The target is the YCII-related domain-containing protein from Actinomycetes.

Target sequence: MRFNGRMTSPAAPGRPVFAVLYTYSDDVTTRDEVRLRHRAYLAELLERGLLLASGPWAGAEGKDDGALLVVTADDIDTAAALLDEDPFRQVGVVAGREIREWVQVMGPWAPSA

Starting VH and VL, each numbered sequentially from its own first residue: VH: QVQLVQSGAEVKKPGSSVKVSCKASGGSVGTRAISWVRQAPGQGLEWMGWIFSIDGLANYAQKFQGRVIITADESSNTAYMELNSLKSEDTAVYYCAKPGFPDPDDPSLGLSFGLHIWGQGTMVTVSS VL: DIVLTQTPLSLPVSLGDQASISCRSSQSFGKFFKLDLLHWYLQKPGQSPKLLIYKVSNRFSGVPDRFSGSGSGTDFTLKISRVEAEDLGVYFCSQADLQLTVTFGAGTKLELK

Folding the sequences together gives this model.
């Protein structure tokens, strides 16, 4: 199913979805320097249908900045391994990371019947 | 697998422009990150620029800044490279290429960021 | 922009020889060494380039284990433990800076004596 003339990638039937909460370190300089690499990585995950959504918290500034990512993977260890390859993670910009399986009940990403 | 198919060869006069297309087909991977690389006859590879269409952001090699425009149309899954003010030294094969995962069955090995998928190349000849 | 210097520019070999190709970069990644996008490509006559080694030392899928990459800082090496006929062609190193501006080396032609 296409949305707004763009390819949207619903989660594969039966494949788990994970909510991932990033807490960024206070090293804003490194985050800015590596941001293009990070966005390029996420763009490729999106192309492959492994990332469903990402974005920073609204209104967050400075040291408490973070983000929500929504990914698909076979299990939580695979989701973690995928995100370990994030350039932000590789350089220590991600100070905290919480990963939880998320059961989609409603919305455009819910598995099709 | 994803394939990149480019438009056909072109013959151009100095001072004119060329616009080469690069259509992605097959698989779930599209044109969100596309590089353009050229190779003059008998010469090495020369990176021209790339686009990350998620931001609409393009980045160009200093040599081509001001002469090259790289765009993407996600609805048609096609990227474009336009080179303006053509000179005879712009005679080359122009490739589109994109990064990919080193193992499509194990994306947790990370993105190579290397140019893994290449188009067939488009010969552009600039002569009077 | 990064400058890459490849040596030698031409490398005549006999089949079965070990071959070694050098790539020297004008820049070091320092603490960002995990983000060093130093890659090696092989281009055979009439073909598009093919990725062999990514991120200094990792073999791309399907690349035989006779190919190995090594190096750090500004000095990098591609080795072929035993040259086969299918290995003949032009080898390019490439490197991207943190802003993903890419440079290719001039190439090394691996050819029969």
């Amino acid at each position: 199913m296409r949305f707004n003339g763009r390819m949207t990638s619903p989660a594969a039937p039966g494949r788990p979805v994970f909510a991932v909460l990033y807490t960024y370190s206070d090293d804003v300089t490194t985050r800015d320097e590596v941001r293009l690499r990070h966005r390029a990585y996420l763009a490729e995950l999106l192309e492959r249908g492994l990332l469903l959504a990402s974005g920073p918290w609204a209104g967050a500034e400075g040291k408490d900045d973070g983000a929500l990512l929504v990914v698909t993977a076979d299990d939580i260890d695979t989701a973690a391994a995928l995100l370990d390859e994030d350039p932000f993670r590789q350089v220590g910009v991600v100070a905290g990371r919480e990963i939880r399986e998320w059961v989609q009940v409603m919305g455009p990403w819910a598995p099709s019947a | 697998q994803v394939q990149l198919v480019q438009s056909g060869a072109e013959v151009k006069k100095p001072g004119s422009s060329v616009k080469v297309s690069c259509k992605a087909s097959g698989g779930s991977v599209g044109t969100r990150a596309i590089s353009w690389v050229r190779q003059a006859p008998g010469q090495g590879l020369e990176w021209m620029g790339w686009i990350f269409s998620i931001d609409g952001l393009a980045n160009y090699a200093q040599k081509f800044q001001g002469r090259v425009i790289i765009t993407a149309d996600e609805s048609s899954n096609t990227a474009y490279m336009e080179l303006n003010s053509l000179k005879s030294e712009d005679t080359a094969v122009y490739y589109c290429a994109k990064p990919g995962f080193p193992d499509p069955d194990d994306p947790s090995l990370g993105l190579s960021f290397g140019l893994h998928i290449w188009g067939q190349g488009t010969m552009v000849t600039v002569s009077s | 922009d990064i400058v890459l210097t490849q040596t030698p520019l031409s490398l005549p070999v006999s089949l079965g020889d070990q071959a070694s190709i050098s790539c020297r970069s004008s820049q070091s990644f320092g603490k960002f060494f995990k983000l060093d996008l130093l890659h090696w490509y092989l281009q055979k006559p009439g073909q598009s380039p093919k990725l062999l080694i990514y991120k200094v030392s990792n073999r791309f899928s399907g690349v035989p284990d006779r190919f190995s990459g090594s190096g750090s800082g500004t000095d990098f090496t591609l080795k072929i433990s035993r040259v086969e006929a299918e290995d003949l062609g032009v080898y390019f190193c490439s490197q991207a800076d943190l802003q993903l501006t890419v440079t290719f080396g001039a190439g090394t032609k691996l050819e029969l004596k």

Every structure, contact and change in binding described here is a computational inference, not an experimental observation.

The first candidate carries VH G30F/R32H/P107W. In the parent sequence, the backbone of G30 hydrogen-bonds to target E47, R32 packs against L46 and E47 and also bonds to E47 through its backbone, and P107 packs on L50. The candidate is probably a worse binder, so the parent sequence is retained. F30 holds no steady contact. H32 hydrogen-bonds to E44 and E47, while W107 reaches L50, T78 and L82. The salt bridge between VH K98 and E44 disappears, and losing this pairing of opposite charges may outweigh the added packing.

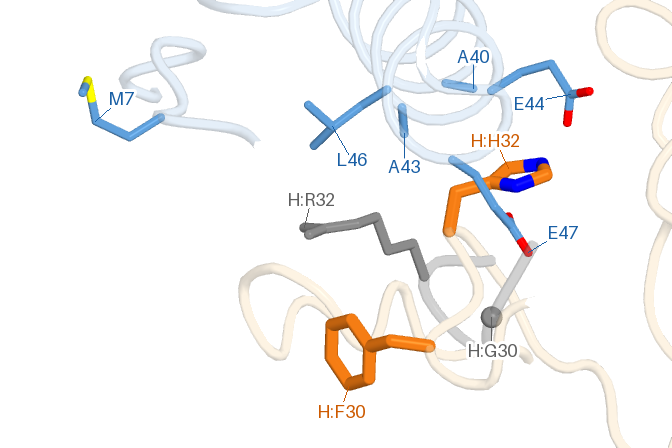
Close-up of VH R32H and G30F near target E44, L46 and E47, with the old side chains in gray, the new ones in orange and the target's residues in blue. Throughout, dashed lines are the polar contacts of just the one model drawn; the text counts only contacts that most of the models share.

The next candidate combines VH S108I/G110R. S108 packs on target A81, and G110 makes only slight contact with Y41 and E85. Binding of the target after these substitutions is predicted to remain comparable, and the parent sequence stays in place. I108 keeps the contact with A81, and R110 now packs on E85. Elsewhere, F52 loses L36 and K98 loses its salt bridge with E44. The new contact between oppositely charged residues may simply offset these losses.

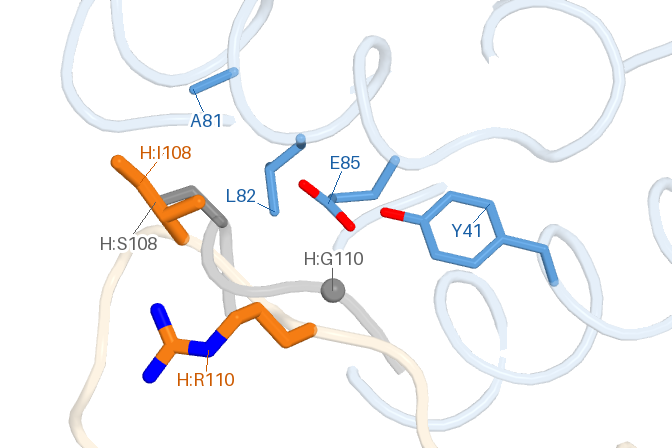
Close-up of VH S108I and G110R, with target Y41, A81, L82 and E85.

VH F113Y is then paired with VL L100Y. F113 packs on target A40, Y41 and P87, and VL L100 packs on L36 and R37. The model suggests that the pair leaves affinity for the target much lower than before, and neither substitution is kept. The candidate's pose is too uncertain for its contacts to be read. Each tyrosine brings a polar hydroxyl to a position previously filled by a purely nonpolar side chain, which may contribute, but the two effects cannot be separated.

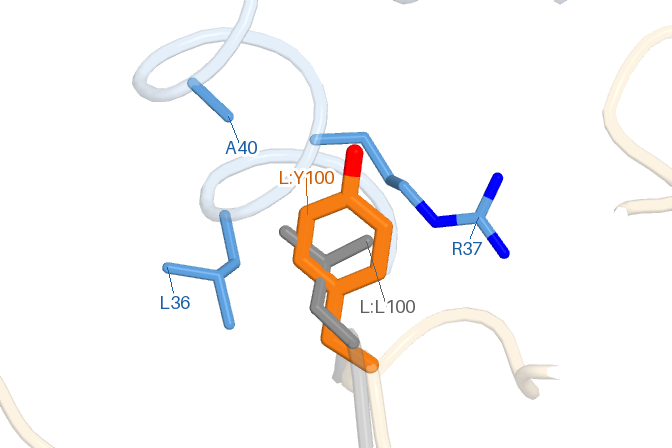
Close-up of VL L100Y, with target L36, R37 and A40.

Three VH substitutions follow: A33I/D55E/L111F. A33 lies close to target E44 with little real contact, D55 forms a salt bridge with R39, and L111 packs on Y41 and E44. This is probably a better binder, and all three substitutions pass into the parent sequence. E55 keeps the salt bridge and also packs on R39. F111 holds the same two neighbors as L111, and I33 only grazes A40. VH R32 gains a salt bridge with E44. The extra length of glutamate plausibly helps at R39, although the three changes are not tested apart.

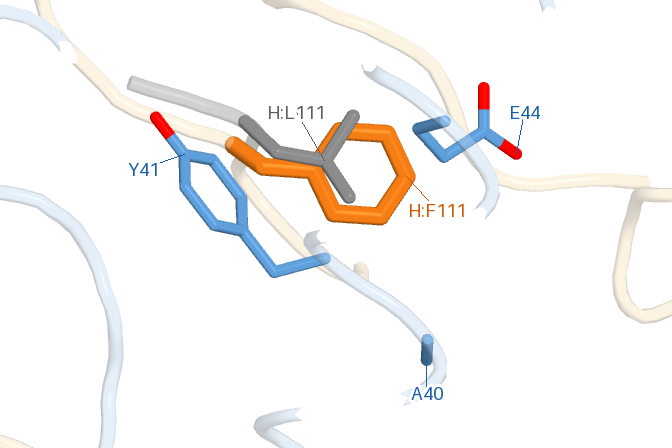
Close-up of VH L111F, with target A40, Y41 and E44.

VH F52D/P104S comes next. F52 now packs on target L36, R39, A40 and A43, and the backbone of P104 hydrogen-bonds to R48. Binding of the target by this candidate is predicted to deteriorate sharply, and the parent sequence is unchanged. No reliable pose is available to show what the new residues touch. A charged aspartate is a poor substitute for an aromatic ring beside L36, A40 and A43, which may explain part of the loss; the share due to P104S is unknown.

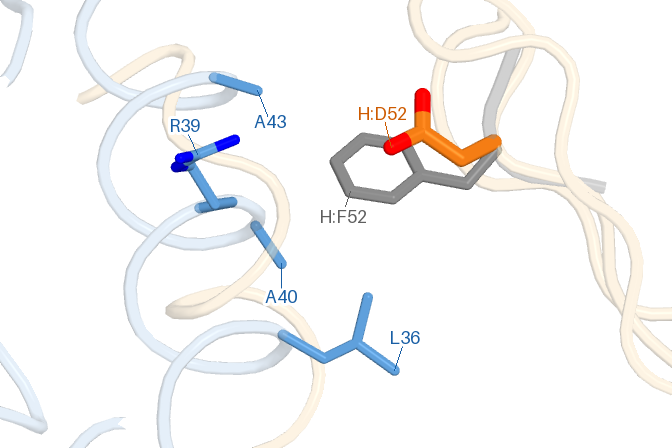
Close-up of VH F52D, the variant laid onto the earlier design's pose, with target L36, R39, A40 and A43.

The next candidate joins VH I54Q/E55D to VL F32N. I54 has marginal contact with target N4, A43 and L46, E55 packs on R39 and pairs with its charge, and VL F32 packs on T30 and V91. The model suggests that affinity is lower than before, and the parent sequence is retained. D55 preserves the salt bridge but not the packing, Q54 remains marginal, and N32 only brushes V91. The shift to smaller or more polar side chains probably costs nonpolar contact, though no single substitution can be blamed.

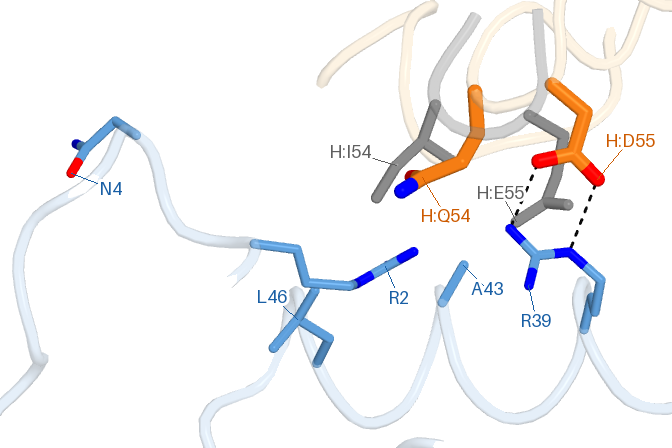
Close-up of VH I54Q and E55D, with target R2, N4, R39, A43 and L46.

VH K98E/P104S/S108W alters three positions in one loop. K98 sits near target E44 with slight contact, the backbone of P104 hydrogen-bonds to R48, and S108 packs on A81. The candidate is probably a far worse binder, and none of the three is carried forward. The predicted complex is too poorly defined to yield contacts. K98E would place a negative charge near the negative E44, a likely source of repulsion, but the other two changes may matter as much.

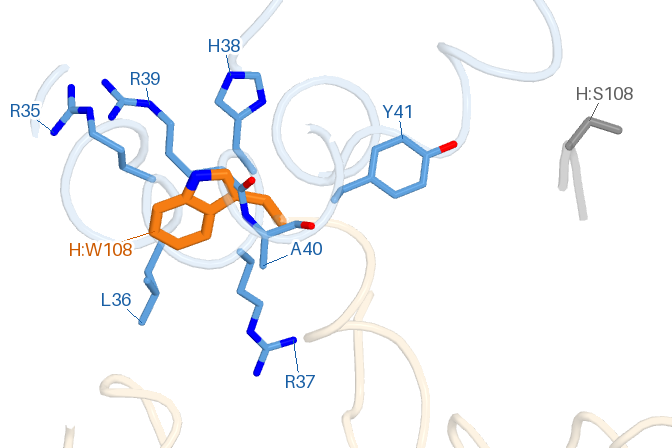
Close-up of VH S108W, the variant laid onto the earlier design's pose, with target residues R35 to Y41.

Two leucines are reduced to glycine in VH L109G/VL L98G. VH L109 touches target E85 only lightly, as VL L98 does E33 and R37. Binding after these substitutions is predicted to remain comparable, and the parent sequence stands. Both glycines keep similarly light contact. VH S108 gains packing on L82, whereas VL Q99 loses the side-chain hydrogen bond to the backbone of E33. The removed side chains probably contributed little at the interface.

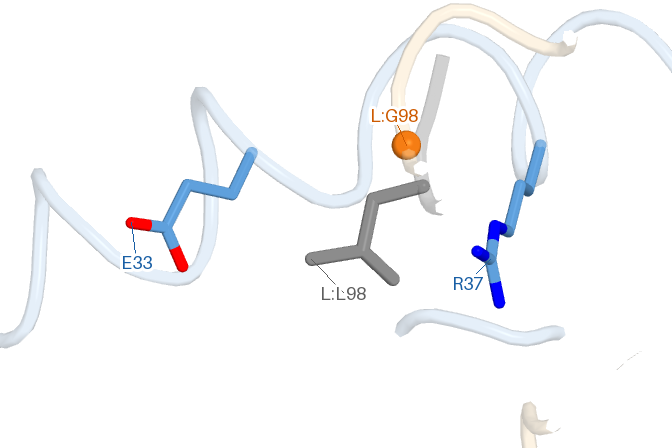
Close-up of VL L98G, with target E33 and R37.

VL L37I/A96P/D97K gathers three changes around a single target residue, R37. L37 packs on it, while A96 and D97 both hydrogen-bond to it through their backbones. The model suggests that affinity is left far lower than before, and the parent sequence is kept. Both backbone bonds survive, but I37 makes weaker contact. VH F113 also loses P87, and VH P107 loses L50. The positive charge of K97 near R37 may be unfavorable, although the trial does not isolate it.

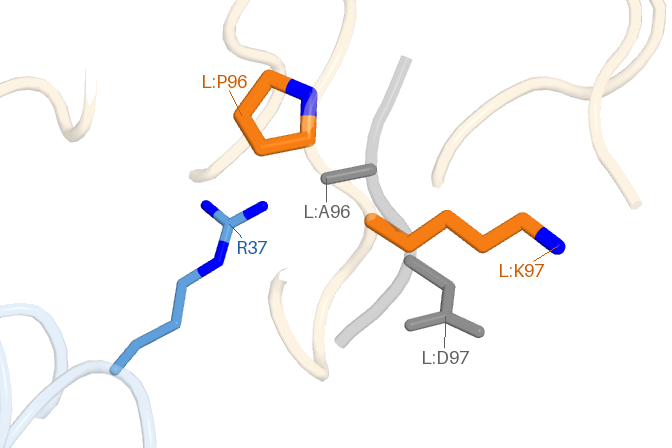
Close-up of VL D97K and A96P, with target R37.

VH T31S/F101R/G110P follows. T31 hydrogen-bonds to target E47, F101 packs on Y41, E44, L45 and R48, and G110 has a light contact with E85. This is probably a neutral change, and the parent sequence is not replaced. S31 is left with slight contact to A43 and E47, R101 retains only R48, and P110 packs on E85. The backbone hydrogen bond to R48 passes from P104 to P107, an exchange that may help offset the lost packing.

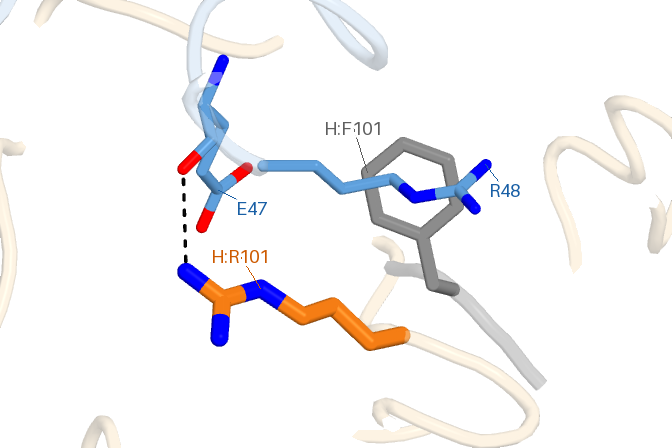
Close-up of VH F101R, the old binder laid onto the new pose, with target E47 and R48.

In the next candidate, VH F113W accompanies VL L37F. F113 packs on target R37, A40 and P87, and VL L37 packs on R37. Binding of the target is predicted to remain comparable, so the parent sequence stays. W113 holds R37 and A40 and exchanges P87 for Y41. F37 has no steady contact, and the backbone hydrogen bond from VL L35 to R37 is lost. Tryptophan is large, aromatic and mostly nonpolar, which probably lets it stand in for F113.

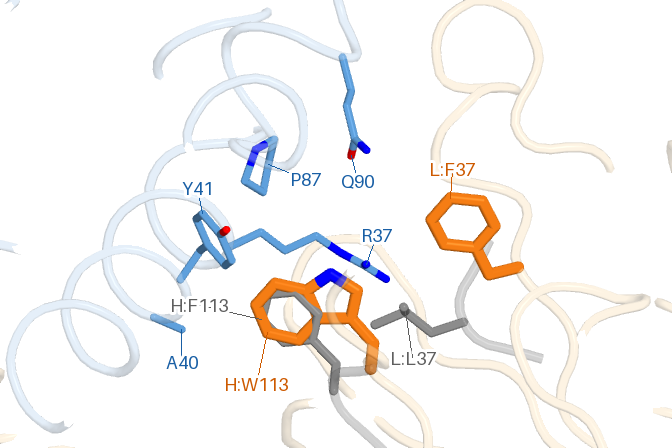
Close-up of VH F113W and VL L37F, with target R37, A40, Y41, P87 and Q90.

VH F101R/S108D is then combined with VL L35I. F101 packs on target Y41, E44, L45 and R48, and S108 on A81. VL L35 packs on V34, P87 and V91, with a backbone hydrogen bond to R37. The model suggests lower affinity than before, and the parent sequence is retained. I35 keeps every contact of L35 and adds Q90. R101 touches E44 and R48 only weakly, and D108 loses steady contact. Placing a charge beside nonpolar A81 may be part of the cost.

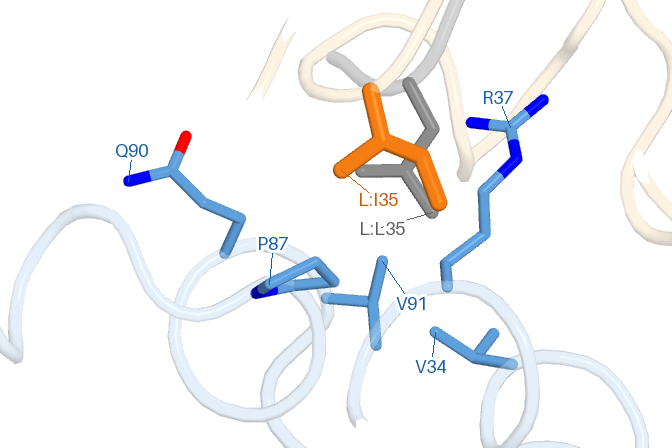
Close-up of VL L35I, with target V34, R37, P87, Q90 and V91.

VH P107A/F113N is tested with VL L98K. P107 packs on target L50 and L82, F113 on R37, A40 and P87, and VL L98 lies lightly against E33 and R37. The candidate is probably a much worse binder, and the parent sequence is unchanged. Its pose is not trustworthy enough to assign contacts. Asparagine is smaller and more polar than the phenylalanine it replaces, so lost nonpolar packing at position 113 is a reasonable suspicion, but not an isolated cause.

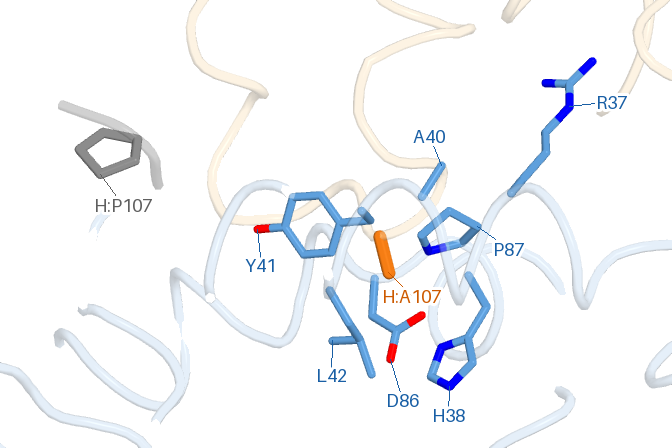
Close-up of VH P107A, the variant laid onto the earlier design's pose, with target residues R37, H38, A40, Y41, L42, D86 and P87.

VH S28Y is joined by VL K34N/L35E. The backbone of S28 hydrogen-bonds to target E47, and VL K34 makes slight contact with Q90. VL L35 packs on V34, P87 and V91 and bonds to R37 through its backbone. Binding is predicted to deteriorate severely, and all three substitutions are dropped. Y28 packs on R48, but neither N34 nor E35 has a steady contact. A charged glutamate suits the nonpolar surroundings of L35 poorly, which probably contributes to the loss.

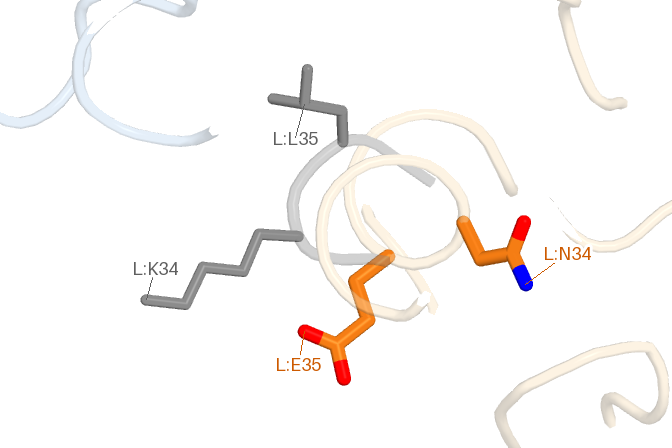
Close-up of VL L35E and K34N, the old binder laid onto the new pose, with no target residue close enough to be drawn.

The next candidate is VH R32Q/VL D36T. R32 packs on target E44 and E47 and forms salt bridges with both, whereas VL D36 has no steady contact. This candidate is probably a better binder, and both substitutions enter the parent sequence. Q32 packs only on E47, and T36 still touches nothing steadily. VH F111 gains R37 and A40, while F113 loses P87. The loss of two salt bridges would not suggest an improvement, and the contacts do not fully explain it.

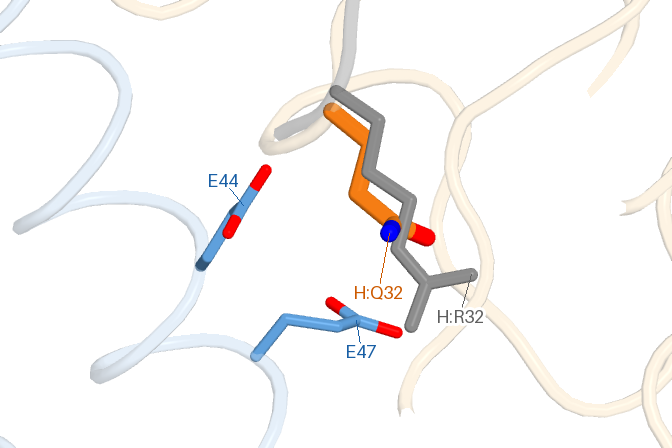
Close-up of VH R32Q, with target E44 and E47.

VH F52W/VL L100D returns to two positions already examined. F52 packs on target L36, R39, A40 and A43, and VL L100 packs on L36 and R37. Binding of the target is predicted to be far weaker, and the parent sequence is retained. The pose is too unsure to describe new contacts. Tryptophan may be too large for the space that F52 occupies, while aspartate gives up the nonpolar character that suits L36; either could be responsible.

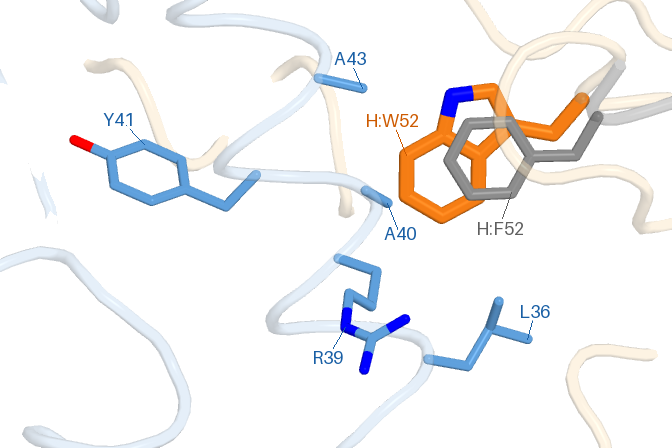
Close-up of VH F52W, the variant laid onto the earlier design's pose, with target L36, R39, A40, Y41 and A43.

VL L35Y/L37F changes two neighboring leucines. L35 packs on target V34, R37, P87 and V91, with its backbone hydrogen-bonded to R37, and L37 packs on R37. The model suggests that affinity falls far below that of the parent sequence, which is kept. Y35 hydrogen-bonds to Q90 and packs on Q90 and V91, but loses V34, P87 and both contacts with R37. F37 still packs on R37. The larger, more polar tyrosine probably fails to replace the nonpolar packing of L35.

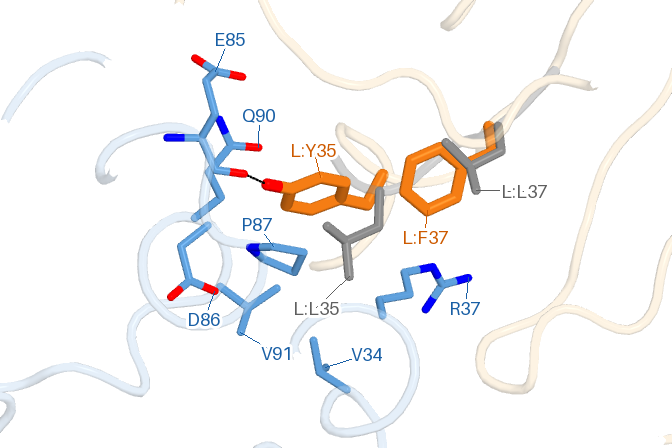
Close-up of VL L35Y and L37F, with target V34, R37, P87, Q90 and V91.

The best candidate overall is therefore the one that introduced VH R32Q and VL D36T on top of VH A33I, D55E and L111F. It is predicted to bind far better than the starting sequence.

Final VH and VL: VH: QVQLVQSGAEVKKPGSSVKVSCKASGGSVGTQIISWVRQAPGQGLEWMGWIFSIEGLANYAQKFQGRVIITADESSNTAYMELNSLKSEDTAVYYCAKPGFPDPDDPSLGFSFGLHIWGQGTMVTVSS VL: DIVLTQTPLSLPVSLGDQASISCRSSQSFGKFFKLTLLHWYLQKPGQSPKLLIYKVSNRFSGVPDRFSGSGSGTDFTLKISRVEAEDLGVYFCSQADLQLTVTFGAGTKLELK

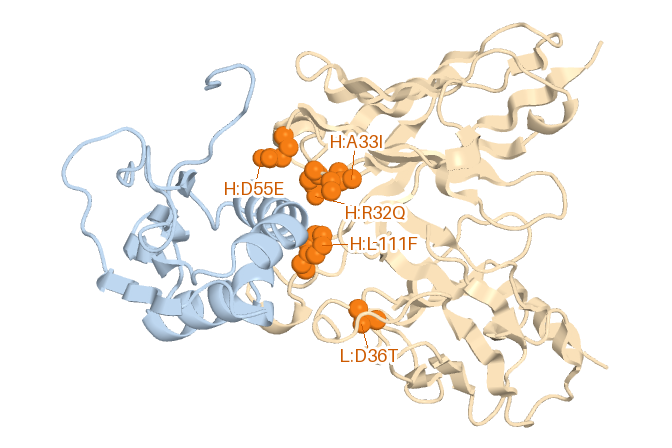
The whole final complex, with the target in pale blue, the binder in pale orange and the side chains that differ from the start shown as orange spheres.

The predictions favor a binder that places nonpolar side chains against the target's helices and meets R39 with an acid. VH F52 lies against L36, R39, A40 and A43; neither aspartate nor tryptophan is tolerated there in the combinations tried. VL L35 and L100 appear to need compact nonpolar side chains: glutamate or tyrosine at 35, and aspartate or tyrosine at 100, all accompany large losses. Isoleucine at 35 preserves the contacts, but its own effect is unresolved.

At VH 113, a large nonpolar aromatic seems suitable. Tryptophan is tolerated, whereas tyrosine and asparagine appear only in candidates that fail badly. Phenylalanine at VH 111 belongs to an improved set and comes to span R37, A40, Y41 and E44. At VH 55, glutamate looks preferable to aspartate because it adds packing to the salt bridge with R39, though neither comparison isolates it. Glutamine at VH 32 is favored together with VL D36T, for reasons the contacts leave open.

The backbone hydrogen bonds from VL A96 and D97 to R37 are worth keeping, but do not secure binding alone. VH G110 and L109 appear more permissive. The patterns to avoid are charged or polar replacements at the nonpolar contacts, and, more tentatively, added positive charge near R37 or negative charge near E44. VH P104S also occurs only in candidates with large predicted losses, always with other changes, so proline is the safer choice there.